Client: The target is a RanBP2-type domain-containing protein from Fusarium, possibly just one domain of it. Its sequence is: MPLMERTTTVRDDHTHWKCVRPERNGGFCNTTMNMWENQCRKCAAIREPRFAFAMTREGHKLGVLGSVDIDNVEMWHYELET

The starting binder is a nanobody: EVQLVESGGGLVQPGGSLTLSCAASGFASSPDIVAWYRQAPGKKRELVAGITSTGYTYYADSVKGRFTISRDNAKNSVYLQMNSLRAEDTAVYYCAAANGDGPSTSSDDTYWGQGTLVTVSS

Here is the predicted structure of the unmutated complex.
Amino acid sequence: MPLMERTTTVRDDHTHWKCVRPERNGGFCNTTMNMWENQCRKCAAIREPRFAFAMTREGHKLGVLGSVDIDNVEMWHYELET
Amino acid sequence: EVQLVESGGGLVQPGGSLTLSCAASGFASSPDIVAWYRQAPGKKRELVAGITSTGYTYYADSVKGRFTISRDNAKNSVYLQMNSLRAEDTAVYYCAAANGDGPSTSSDDTYWGQGTLVTVSS
Repeated sequence: MPLMERTTTVRDDHTHWKCVRPERNGGFCNTTMNMWENQCRKCAAIREPRFAFAMTREGHKLGVLGSVDIDNVEMWHYELET
Repeated sequence: EVQLVESGGGLVQPGGSLTLSCAASGFASSPDIVAWYRQAPGKKRELVAGITSTGYTYYADSVKGRFTISRDNAKNSVYLQMNSLRAEDTAVYYCAAANGDGPSTSSDDTYWGQGTLVTVSS
């Protein structure tokens, strides 16, 4: 398993997120948004734990949204190199 | 060329168990998400279980507690352990995968296997 750093601080290179929600009839959303957009433009879901991947502008996956607390503060899990 | 190959289907009695496998090849990196779907005759295809590249798993309500999805990154394979099988689990089971490499505003990166038949019959 990759090692993960958990933080509420959004990395500078984390400019985008990808919705990976599975669709009921088959397939996956696979839609990328800028981080200032908290709602997926395809499926209309608000970015939520497990189904929002942290992405660079170049399309590299950095990690995943791990949790959102009661004050809507997002905890991101970023993959670490070891 | 990207390929997904399912295996492990067969005939089993109610209450029995089977393990399905989905072997992936041709991806530049591991798929971001892999899911199992199933389709019974005369019914719409339905989501069964899925697993993300970060190890998070999810299940349809109808299979929770009976099915377990797992992955082996070294073999680039995903498994569905099916226990306590019932007649209503009879279906063709498909694996599907999404590759999330590169920025994309297009959603056409879903790949499907050919399916493996599971029959649960007394």

What is the site like?

Consultant: It combines strands and loops, mainly across target residues 18 to 30 and 50 to 66. Numbering is sequential along each chain and follows no antibody scheme. All structures and shifts in binding here are computed, not measured.

Client: The first trial makes A96M in the binder's CDR3. How does it fare?

Consultant: It is predicted to be damaging. Neither version has a reliable placement on the target, so contacts cannot say why. The start remains the current lead.

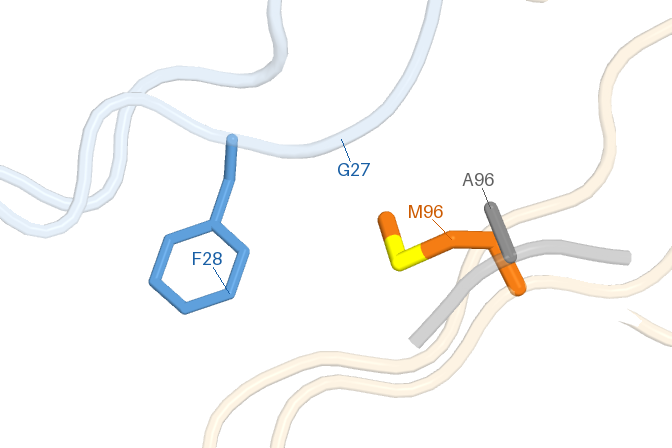
A96M near target G27 and F28, with the old side chain gray, the new one orange and target residues blue. The close-ups each come from a single predicted structure, whose polar contacts are dashed; a bond that most other predictions lack is treated as absent in the text.

Client: What about G100A, also in CDR3?

Consultant: The prediction is that it is tolerated, with no real difference. There is still no dependable complex to interpret, and the change is not kept.

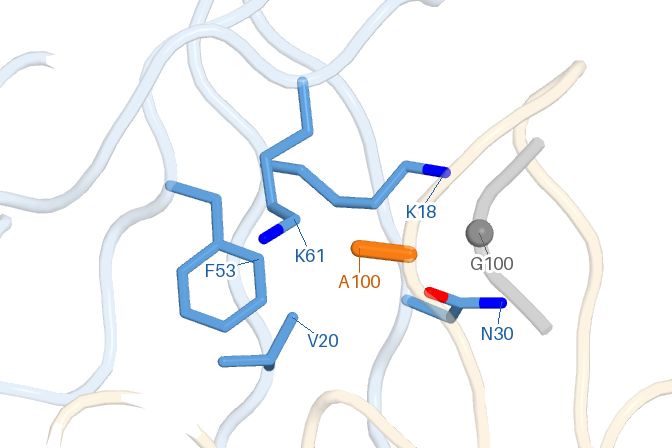
G100A with target K18, V20, N30, F53 and K61.

Client: And I33L, in CDR1?

Consultant: That is predicted to be strongly advantageous, and it gives us a new current lead. The previously unplaced binder now adopts a defined position, with its L33 against target V20, F28 and F53. Leucine is the same size as isoleucine but branches farther from the backbone, so its shape probably suits this hydrophobic patch better.

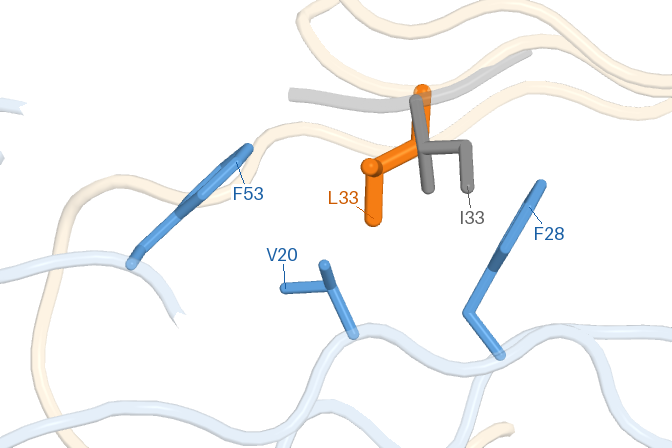
I33L with target V20, F28 and F53.

Client: With L33 in place, what does Y56F do in CDR2?

Consultant: It is predicted to be neutral, so tyrosine stays. The ring keeps its contact with target R50 and trades V64 for F51, suggesting that the hydroxyl adds little in this design.

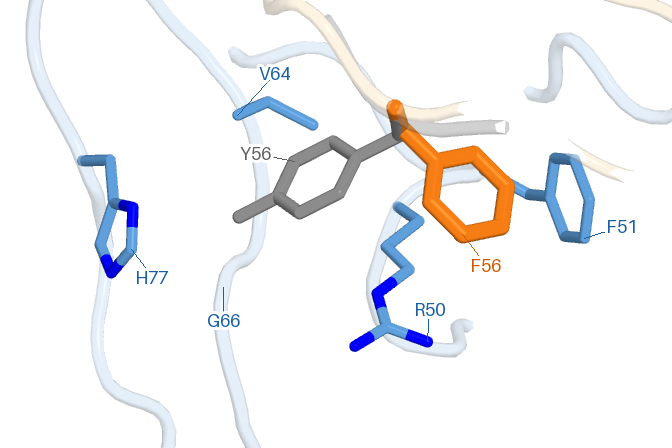
Y56F among target R50, F51, V64 and H77.

Client: How does P103L in CDR3 compare?

Consultant: Leucine is predicted to be tolerated, without a gain, and is not adopted. Proline only grazes target K18, while leucine rests against E58 and G59. A charged residue and a glycine may offer a hydrophobic side chain little reward.

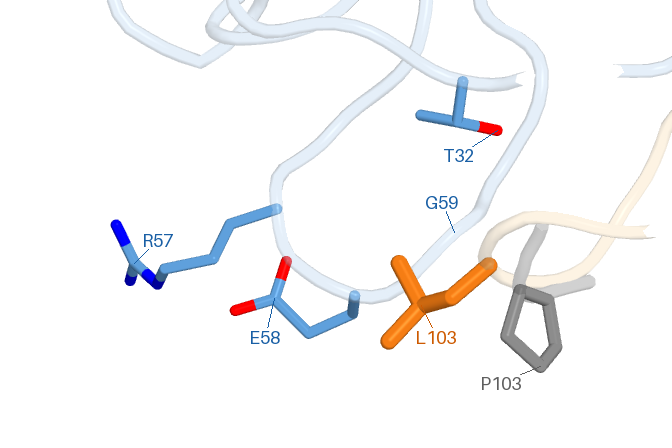
P103L beside target T32, R57, E58 and G59.

Client: And S104T next door?

Consultant: This trial is predicted to be neutral too, leaving the current lead as it is. Serine touches target T32, whereas threonine has no consistent partner, so that contact seems dispensable.

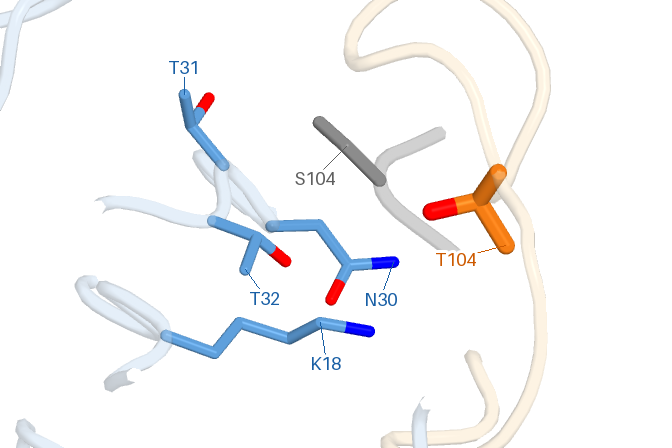
S104T with target K18, N30, T31 and T32.

Client: What happens with T54K in CDR2?

Consultant: It is predicted to be severely damaging. Threonine sits against target V64, but with lysine the binder loses its reliable placement. A long, positively charged side chain may be a poor match for that nonpolar contact.

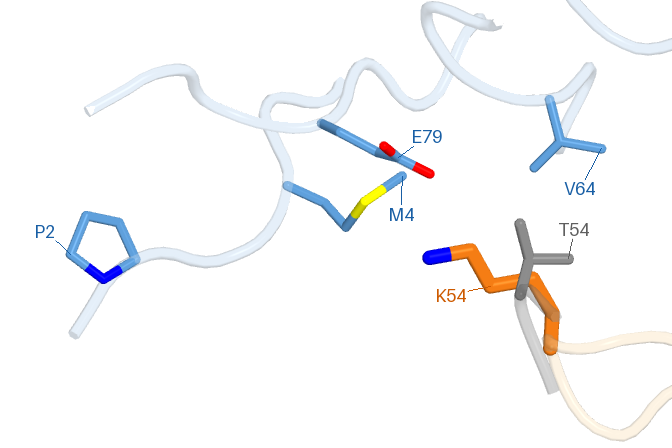
T54K near target P2, M4, V64 and E79.

Client: Back at binder position 103, what about P103Q?

Consultant: Glutamine is predicted to be tolerated, on a level with the current lead, which keeps proline. A faint contact with target K18 gives way to packing against E58. Three quite different side chains perform alike, so this position appears permissive.

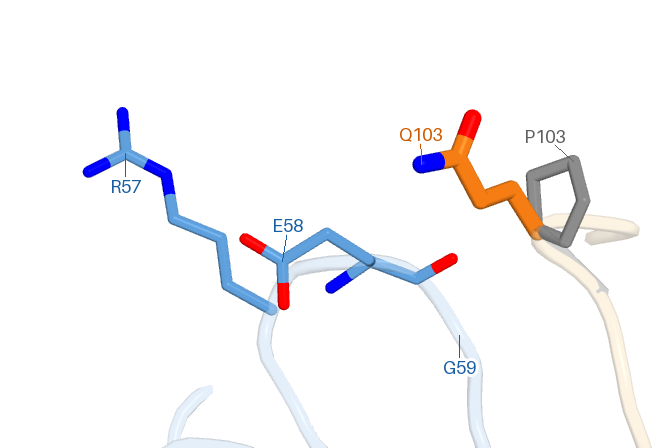
P103Q beside target R57, E58 and G59.

Client: How does T54S do?

Consultant: The change is predicted to be damaging. Threonine packs against target V64, while serine only brushes M1, M4 and V64. Serine keeps the hydroxyl but lacks the methyl group, which points to nonpolar bulk as the useful part.

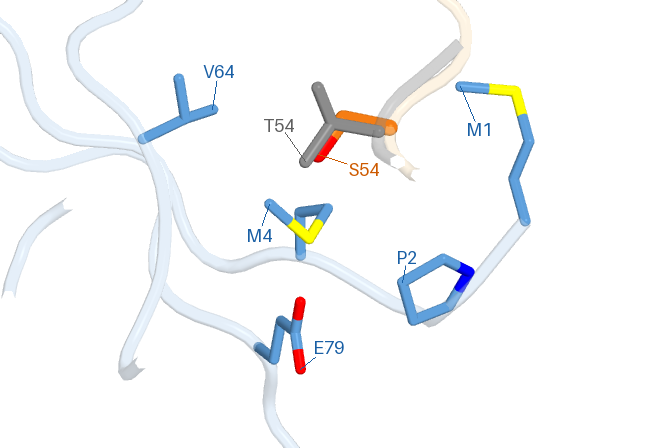
T54S with target M1, P2, M4 and V64.

Client: And T105R in CDR3?

Consultant: It is predicted to be neutral and is not carried forward. Threonine hardly reaches target N30, and arginine finds no lasting contact, so the position probably lies at the margin of the interface.

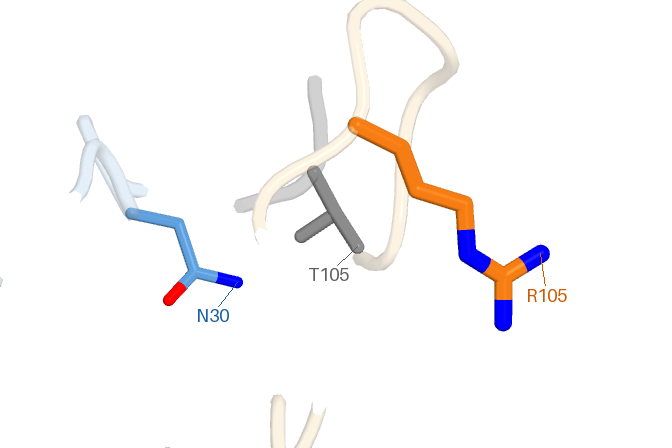
T105R near target N30.

Client: What does Y56E do?

Consultant: Glutamate here is predicted to be damaging. It still lies against target R50 but loses tyrosine's contact with V64, and no salt bridge appears despite the opposite charges. Since phenylalanine is tolerated, the broad aromatic surface seems to be what counts.

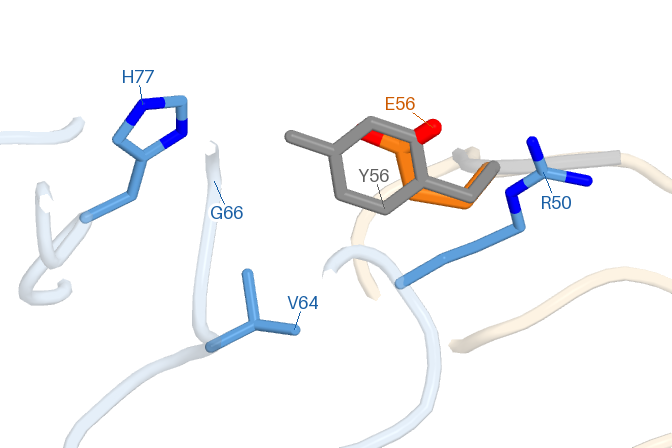
Y56E among target R50, V64, G66 and H77.

Client: What is the outcome for T54L?

Consultant: It is predicted to be tolerated, though no better, so threonine stays. Leucine keeps the contact with target V64 and adds M4 and G63, while binder T52 now meets target F53. Taken with serine and lysine, this suggests that position 54 needs an uncharged side chain with some nonpolar bulk, and that threonine supplies enough.

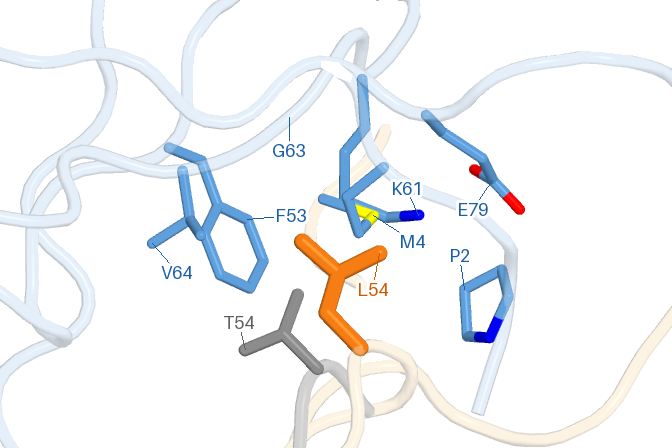
T54L with target M4, F53, G63 and V64.

Client: And G100D?

Consultant: That one is predicted to be strongly damaging. Glycine's backbone makes a hydrogen bond to target K18, and with aspartate there is no trustworthy complex at all. One possibility is that a carboxylate is costly to bury near the target's hydrophobic patch.

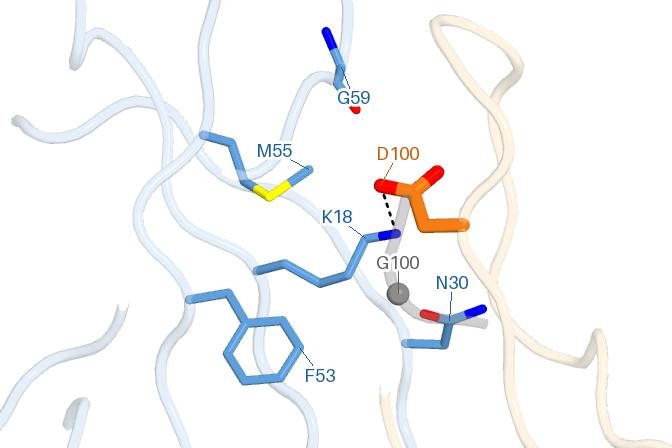
G100D among target K18, N30, F53 and M55.

Client: How does G100A fare now that the binder carries L33?

Consultant: This time it is predicted to be advantageous, making I33L/G100A the current lead. Alanine keeps the backbone hydrogen bond to target K18 and adds packing against F53. The same change is neutral in the starting design, presumably because one methyl group helps only once the binder is well seated.

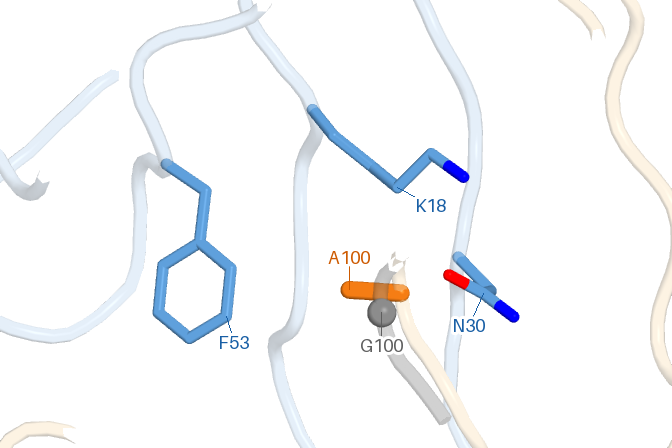
G100A with target K18, N30 and F53.

Client: On that design, what about the neighbouring change D101Q?

Consultant: Glutamine is predicted to be advantageous and joins the current lead. Like aspartate, it hydrogen-bonds to the backbone of target K61, but it also packs against that residue, perhaps thanks to its extra length. Elsewhere, binder T54 gains contact with target F53 and binder Y56 forms a hydrogen bond to target H77, while binder D32 loses its salt bridge to target K61. The benefit may therefore reflect a wider adjustment.

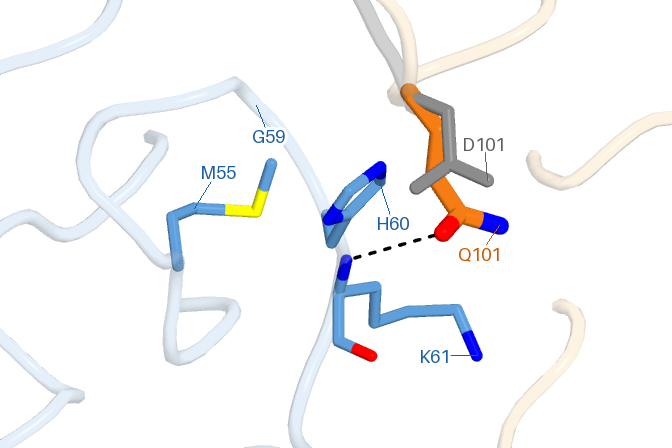
D101Q beside target M55, G59, H60 and K61.

Client: And A100S?

Consultant: Serine is predicted to be damaging, so alanine is retained. Both touch target F53, and the contacts alone do not explain the difference. A hydroxyl plausibly suits that aromatic surface less well than a plain methyl group.

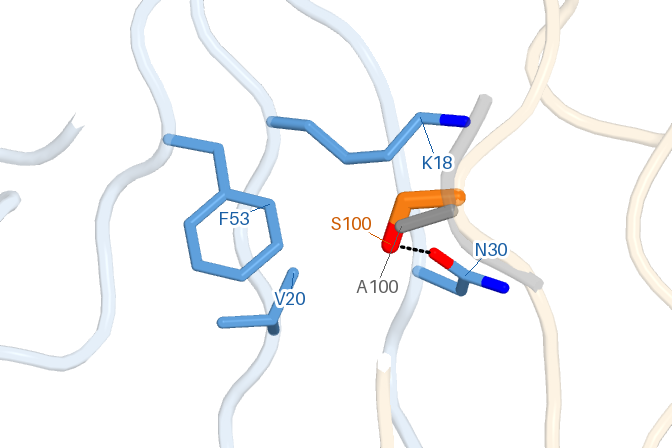
A100S with target K18, V20, N30 and F53.

Client: What does S53D do in CDR2?

Consultant: It is predicted to be severely damaging. Serine lightly touches target P2, F53 and K61. Aspartate forms a salt bridge with K61 but also comes close to the target's negatively charged E79, and binder T54 loses its packing against target F53 and V64. Repulsion and lost packing probably outweigh the new charge pair.

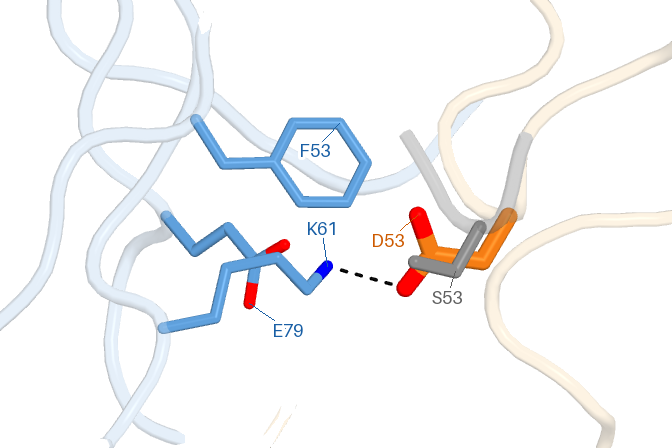
S53D near target F53, K61 and E79.

Client: Which design comes out best overall?

Consultant: I33L/G100A/D101Q, which has a confidently modelled interface and is predicted to bind far better than the start. Its sequence is: EVQLVESGGGLVQPGGSLTLSCAASGFASSPDLVAWYRQAPGKKRELVAGITSTGYTYYADSVKGRFTISRDNAKNSVYLQMNSLRAEDTAVYYCAAANAQGPSTSSDDTYWGQGTLVTVSS

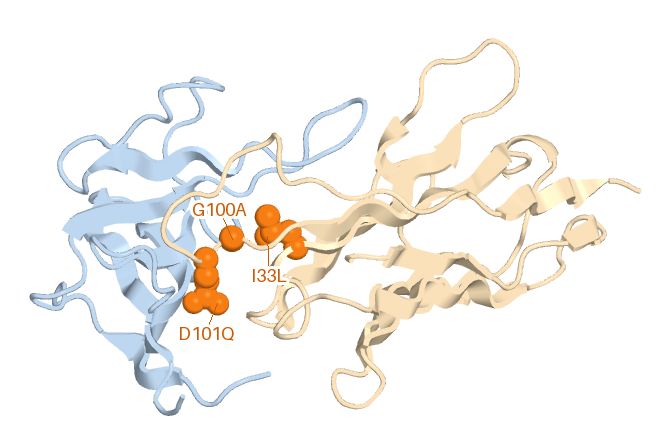
The whole final complex, with the target pale blue, the binder pale orange and side chains that differ from the start as orange spheres.

Client: So what does this target want from a binder?

Consultant: Above all, the predictions favor well-shaped nonpolar side chains on target V20, F28 and F53. Binder L33 touches all three, and a small alanine at 100 adds to the cover on F53. Around that core, they favor glutamine at 101 against target K61, threonine or leucine at 54 against target V64, and an aromatic ring at 56 against target R50.

The modelled interface also includes hydrogen bonds from binder framework residues Y37 and R45 to the backbone of the target loop spanning E23 to G27, and from the backbones of binder T57, N99 and G102 to target R50, N30 and G59, respectively. No trial tests those positions. Binder positions 103 to 105 accept the changes tried but gain nothing from them.

In the binder, the predictions argue against aspartate or serine at 100, lysine or serine at 54, glutamate at 56, aspartate at 53 and, at least in the starting design, methionine at 96. Every charge introduced at 53, 54, 56 or 100 is predicted to be damaging, even where an opposite charge lies close by, so close-fitting, uncharged side chains are the favored choice there.